User: How can a nanobody hold a surface where greasy side chains lie among serines, charged residues and a glycine-rich loop? The target is the Helicobacter nucleoid-associated protein BKH40_02755.

Target: MFDPKILQNLMGSVQEQIQNYEDEAKNKVFSTKSGGGLVEVKMNGNGEVIDITIDDELLSDKSSLQVLLISAINEANKEVENLKKESAMSKLKDFNLFT

Starting nanobody: QVQLVESGGGLVQAGGSLRLSCAASGRTFSNFVMGWFRQAQGKEREFVATILTPGGRPYYTNSVKGRFTISRDDATNTVYLQMNSLKPEDTAIYYCAALSIFNGFDFRKAEDYDYWGQGTQVTVSS

This is the structural model for those sequences.
């Protein structure tokens, strides 16, 4: 028979781990660059953009600015996904470390 | 996939001019940054010029600034390099290259470019 108390405890543990990840992820700040540094996007592990740095040469070149922003933001989003994967793999590794 | 074919190379005297062309075939040109690199004998490929969009600002290595002009025509999938005031130091194989805009990139780094042409020889005699 499935024990409802075990399920309830498991669901509470999962909710706590999600909240802990979100809190920790806000403190992980990284940056991505495009165009060799003409654009830099700073993002946290929750995918929130913290800062954007744009080289003054781009301020009169809208189309190139758009390309470099798209590039840096997409790279930053990939890094957020990598951080999520690394966090999940680290938890699996810690579980298996003593088996 | 993208195929790149360069043309317009050759032998020219110092002070002369050449115009290189690079025709791209395959996928849409608009999703790629286009650039020119060159490789002198015994050296690594070096960045020459790039243009991110048809109407955008071009970027050049310092040694060619003011002498070379890059342009692109996305309607014909062609990128050009107009080379004026050529010097013997410009002697190299010139490569057209394309790189995808969907990830972070450094257009000055050859390793960031996804597609390369076969190259066209430019020889500048003194």
């Amino acid at each position: 028979m499935f024990d409802p108390k075990i399920l309830q405890n498991l669901m509470g543990s999962v909710q706590e781990q999600i909240q802990n990840y979100e809190d920790e992820a806000k403190n992980k700040v990284f940056s991505t660059k495009s165009g060799g540094g003409l654009v830099e996007v700073k993002m946290n592990g929750n995918g929130e953009v913290i800062d954007i740095t744009i080289d003054d040469e781009l301020l009169s070149d809208k189309s190139s600015l758009q390309v470099l922003l798209i590039s840096a933001i997409n790279e930053a989003n990939k890094e957020v996904e990598n951080l999520k994967k690394e966090s999940a793999m680290s938890k699996l590794k810690d579980f298996n470390l003593f088996t | 996939q993208v195929q790149l074919v360069e043309s317009g190379g050759g032998l020219v005297q110092a002070g002369g001019s050449l115009r290189l062309s690079c025709a791209a075939s395959g996928r849409t040109f608009s999703n790629f940054v286009m650039g020119w690199f060159r490789q002198a004998q015994g050296k690594e490929r070096e960045f020459v010029a790039t243009i991110l969009t048809p109407g955008g600002r071009p970027y050049y290595t310092n040694s060619v600034k003011g002498r070379f002009t890059i342009s692109r025509d996305d309607a014909t999938n062609t990128v050009y390099l107009q080379m004026n005031s050529l010097k013997p130091e410009d002697t190299a194989i010139y490569y057209c290259a394309a790189l995808s805009i969907f990830n972070g990139f450094d257009f000055r780094k050859a390793e960031d470019y996804d597609y390369w042409g076969q190259g066209t020889q430019v020889t500048v005699s003194s």

Model: It has to cover nonpolar surface while finding partners for the polar groups it buries. All structures and outcomes here are computed predictions, not measurements. Numbering runs sequentially along each chain, following no antibody scheme.

User: Consider G56D in the binder's CDR2. Does it raise, lower or preserve binding?

Model: The starting design has no reliable pose, so Gly56's contacts are unknown. The substitution lowers predicted binding and is dropped. This candidate cannot be placed either, leaving the loss unexplained.

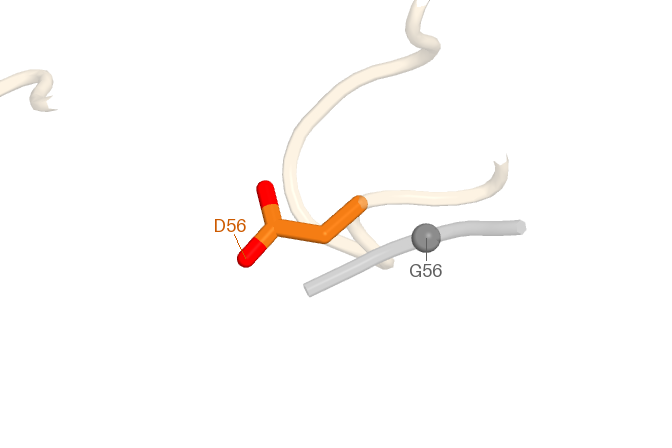
G56D, with the old binder overlaid on the new pose and no target residue near enough to draw; close-ups show old side chains gray, new ones orange and target residues blue. Throughout, dashed lines are the polar contacts of just the one model drawn; some don't hold up in repeat predictions, and the text doesn't count them.

User: Suppose R57K/F105S were present, in CDR2 and CDR3. Would this be a poorer binder?

Model: Neither original residue has contacts that can be assigned. The prediction is yes, a poorer one, so the start is retained. The pose remains uncertain, and the two effects cannot be separated.

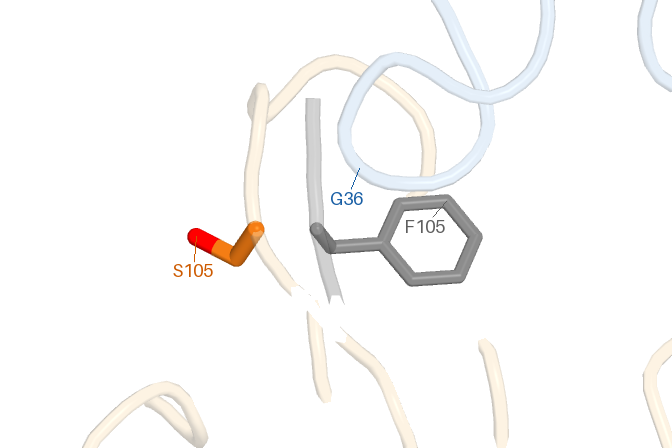
F105S near target Gly36, with the old binder overlaid on the new pose.

User: Choose one label for N103Y in CDR3: beneficial, detrimental or neutral.

Model: Asn103 has no known partners. The change is predicted to be strongly beneficial, making this the working design. A pose emerges with Tyr103 against target Asn74 and Lys78. Its broad ring probably covers that helix surface as a small amide cannot.

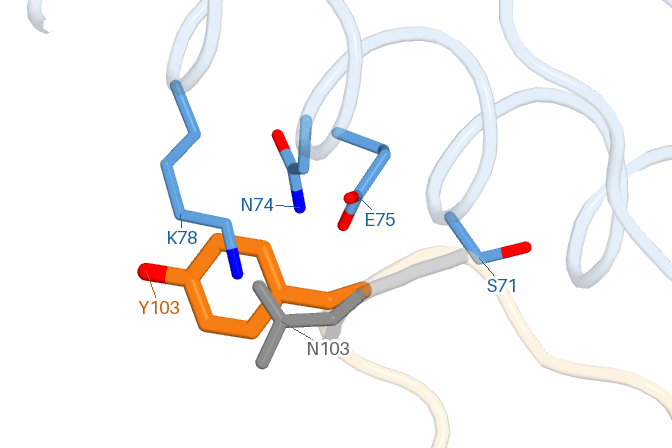
N103Y with target Ser71, Asn74, Glu75 and Lys78.

User: Imagine the working design with N31D/I101P added. How would its affinity compare?

Model: Asn31 in CDR1 makes no lasting contact, while Ile101 in CDR3 touches target Val67. Predicted affinity is higher, and both substitutions are kept. Asp31 still lacks a partner and Pro101 still meets Val67, while binder Phe105 loses its contacts with target Ser34 and Val67. Proline may stiffen the loop, but neither change can be credited alone.

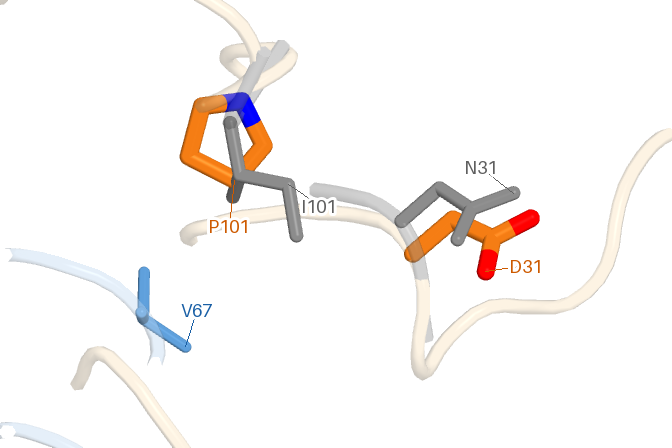
N31D/I101P with target Val67.

User: Is binding gained or reduced with G56L?

Model: Gly56 only grazes target Asp61 and Ser64. Predicted binding is sharply reduced, so glycine stays. The candidate has no dependable pose; perhaps the position lacks room for a side chain or needs glycine's backbone freedom.

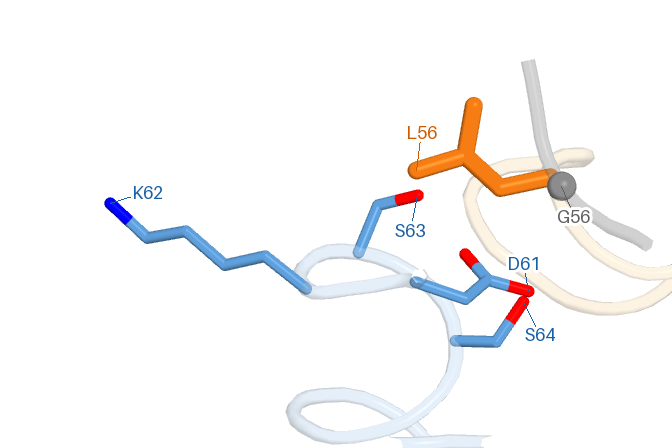
G56L overlaid on the earlier pose, with target Asp61, Lys62, Ser63 and Ser64.

User: Could F32Y in CDR1 cost the binder some grip?

Model: Phe32 has no consistent contact with the target. The modelled grip stays about as before, and the change is not kept. Tyr32 also lacks a partner, which may explain the indifference, although binder Thr53 gains a hydrogen bond to target Ser64 and binder Phe105 meets target Gly35.

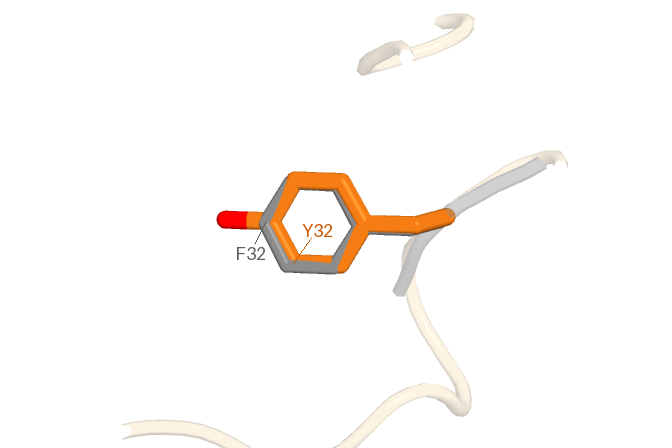
F32Y, with no target residue near enough to draw.

User: Consider F107L in CDR3. Does it raise, lower or preserve binding?

Model: Phe107 rests on target Gly35 and Leu38. Predicted binding is preserved, and the working design stands. Leu107 keeps only Gly35, while the same Thr53 and Phe105 contacts appear as in the previous candidate. Reaching Leu38 from here seems dispensable.

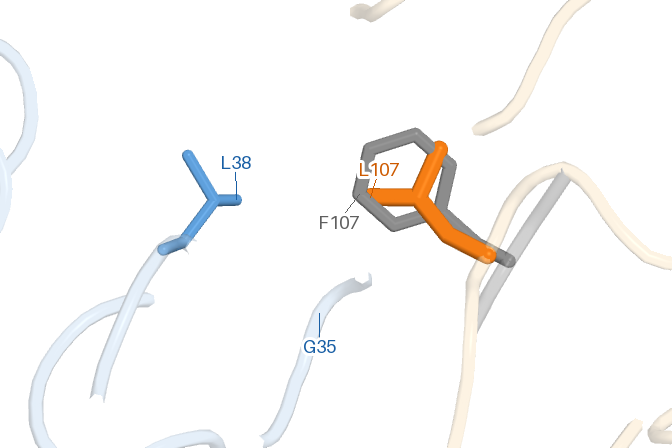
F107L with target Gly35 and Leu38.

User: Suppose CDR3 carried G104A. Would the binder be poorer?

Model: Gly104's backbone hydrogen-bonds to target Glu75 and to the backbone of target Ser71. The prediction is a better binder, so G104A joins the working design. Ala104 keeps both bonds and adds packing against target Ser34 and Glu75, while binder Phe105 regains target Ser34 and Val67. The methyl probably fills a small gap and steadies the loop.

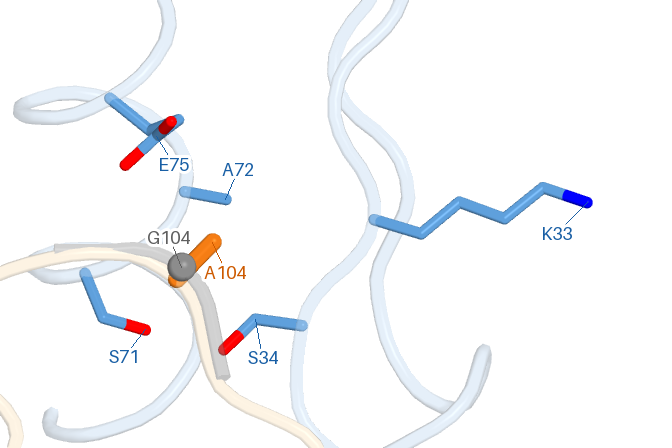
G104A with target Lys33, Ser34, Ser71, Ala72 and Glu75.

User: Which label fits F105L: beneficial, detrimental or neutral?

Model: Phe105 lies against target Val67, Leu68 and Ser71, its backbone hydrogen-bonded to Ser34 and Gly35. The change is computed to be strongly detrimental and is discarded. Leu105 bonds to the backbone of target Gly35 and Gly36 and touches Ser71 and Glu75, leaving Ser34, Val67 and Leu68. Binder residues 102 to 104 each lose some packing as new backbone bonds form, suggesting that the loop shifts without the ring.

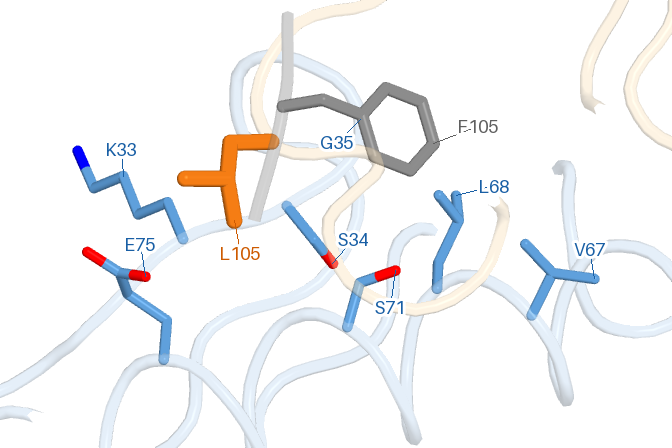
F105L with target Ser34, Gly35, Val67, Leu68, Ser71 and Glu75.

User: Imagine a version differing only by Y103N. How would its affinity compare?

Model: Tyr103 now covers target Asn74, Glu75 and Lys78. Expected affinity is far lower, so tyrosine stays. With Asn103 the pose becomes uncertain again, implying that the other adopted substitutions cannot make up for this ring.

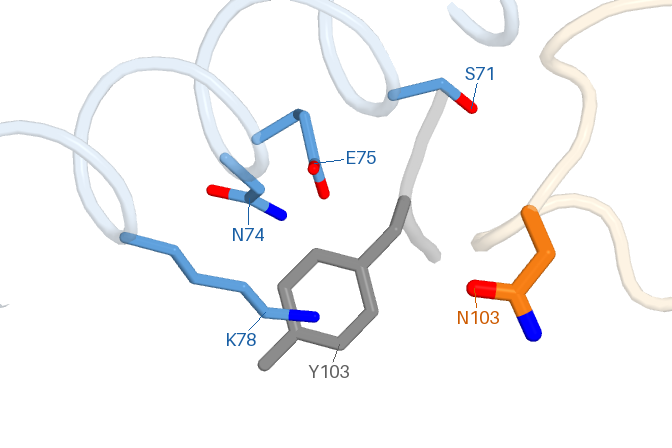
Y103N with target Ser71, Asn74, Glu75 and Lys78.

User: Is binding gained or reduced with F105V?

Model: Phe105 occupies the target's Val67, Leu68 and Ser71 patch. Modelled binding is greatly reduced, and valine is rejected. Val105 keeps only the backbone bond to target Gly35, probably being too short to reach the patch. Binder Ala104 loses its bond to target Glu75, and a new one from binder Arg108 to Gly35 does not compensate.

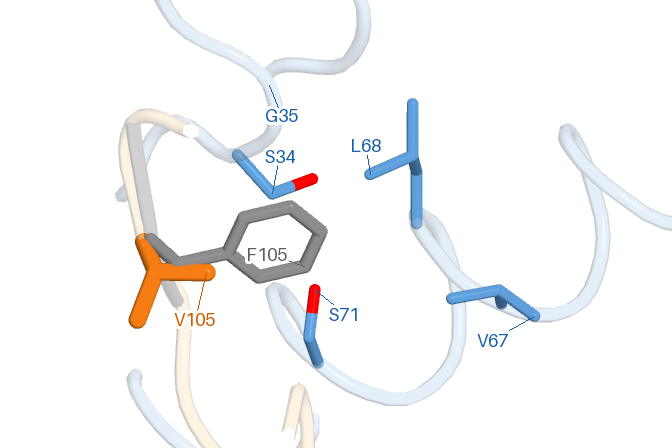
F105V with target Ser34, Gly35, Val67, Leu68 and Ser71.

User: Could G56D/Y59M, both in CDR2, cost some grip?

Model: Gly56 brushes target Asp61 and Ser64, and binder Tyr59 leans on target Leu38. Yes, the predicted grip loosens greatly, and the pair is dropped. No trustworthy pose remains. That fits the earlier losses on replacing Gly56, though Met59 may contribute.

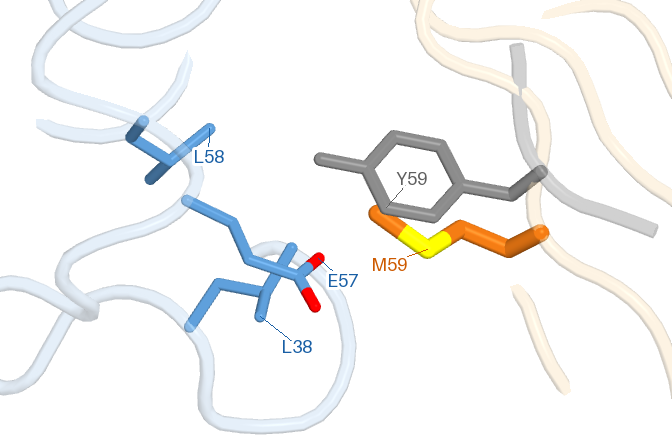
Y59M with target Leu38, Glu57 and Leu58.

User: Consider Y59W/F105Y. Is binding raised, lowered or preserved?

Model: Tyr59 touches target Leu38, and Phe105 covers target Val67, Leu68 and Ser71. Predicted binding is lowered, so neither is kept. Trp59 adds target Glu57 and Leu58, while Tyr105 keeps its backbone bonds but loses Val67. The hydroxyl may suit that greasy patch poorly, but either substitution could be responsible.

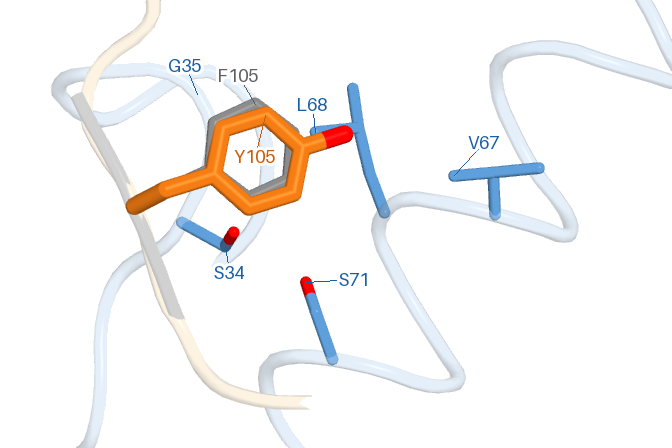
F105Y with target Ser34, Gly35, Val67, Leu68 and Ser71.

User: Suppose F107Y were present. Would binding be poorer?

Model: Phe107 contacts target Gly35 and Leu38. No, binding is predicted to be about as good, and phenylalanine remains. Tyr107 touches only Gly35, and binder Arg108 gains a hydrogen bond to the backbone of target Gly36. As with leucine, the position appears tolerant.

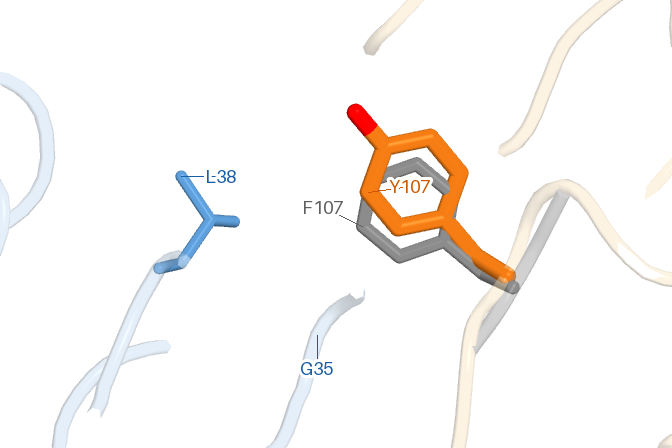
F107Y with target Gly35 and Leu38.

User: Choose a label for R57L/F105L: beneficial, detrimental or neutral.

Model: Binder Arg57 makes a salt bridge with target Glu57 and a backbone hydrogen bond to target Asp61, while Phe105 sits on the target's Val67 and Leu68. The pair is predicted to be strongly detrimental and is set aside. Leu57 holds Asp61 but loses the bridge, Leu105 keeps only its bond to target Gly35, and neighbouring CDR3 contacts rearrange. F105L alone already causes a large loss, so the bridge's worth is unclear.

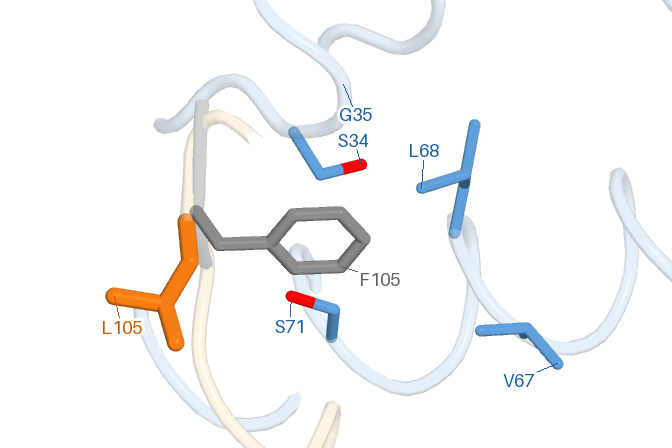
F105L with target Ser34, Gly35, Val67, Leu68 and Ser71.

User: Imagine F102Y in CDR3 as the only change. How would affinity compare?

Model: Phe102 packs against target Asn74 and hydrogen-bonds to it through its own backbone. Computed affinity is comparable, and the working design is unchanged. Tyr102 keeps the bond without the packing, which suggests that this packing matters little.

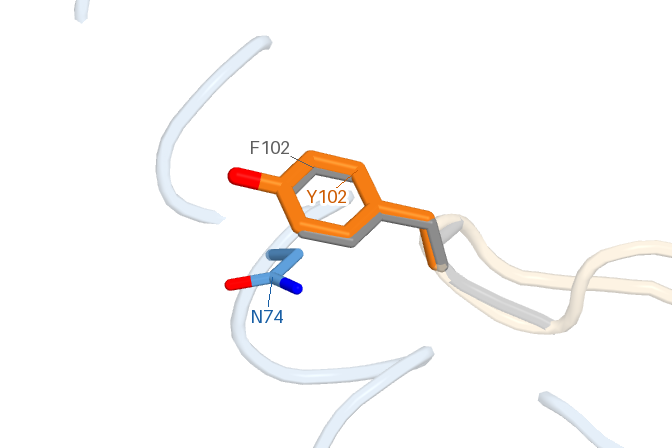
F102Y with target Asn74.

User: Which design is best overall, and what does this target want?

Model: The best carries N31D/I101P/N103Y/G104A. It is predicted to bind far better than the start, with moderate confidence in its interface.

Final design: QVQLVESGGGLVQAGGSLRLSCAASGRTFSDFVMGWFRQAQGKEREFVATILTPGGRPYYTNSVKGRFTISRDDATNTVYLQMNSLKPEDTAIYYCAALSPFYAFDFRKAEDYDYWGQGTQVTVSS

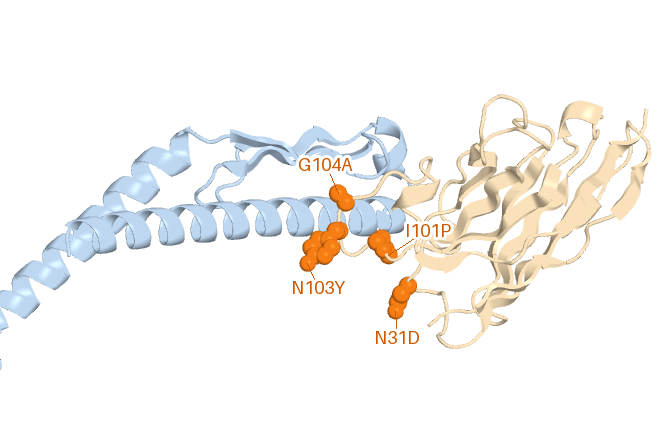
The final complex, with the target pale blue, the binder pale orange and side chains differing from the start as orange spheres.

The predictions favor an interface carried by CDR3: Tyr103 across target Asn74, Glu75 and Lys78, a small Ala104 against target Ser34 and Glu75, and Phe105 on target Val67 and Leu68, supported by backbone hydrogen bonds. Pro101 is favored together with Asp31. In CDR2, binder Leu52, Thr53, Arg57 and Tyr59 meet target Leu68, Ser63, Glu57 and Leu38 respectively, though their separate contributions are untested.

Tyrosine at binder positions 32, 102 or 107, or leucine at 107, makes little predicted difference. The changes to avoid are aspartate or leucine in place of Gly56, asparagine in place of Tyr103, and smaller aliphatic side chains in place of Phe105.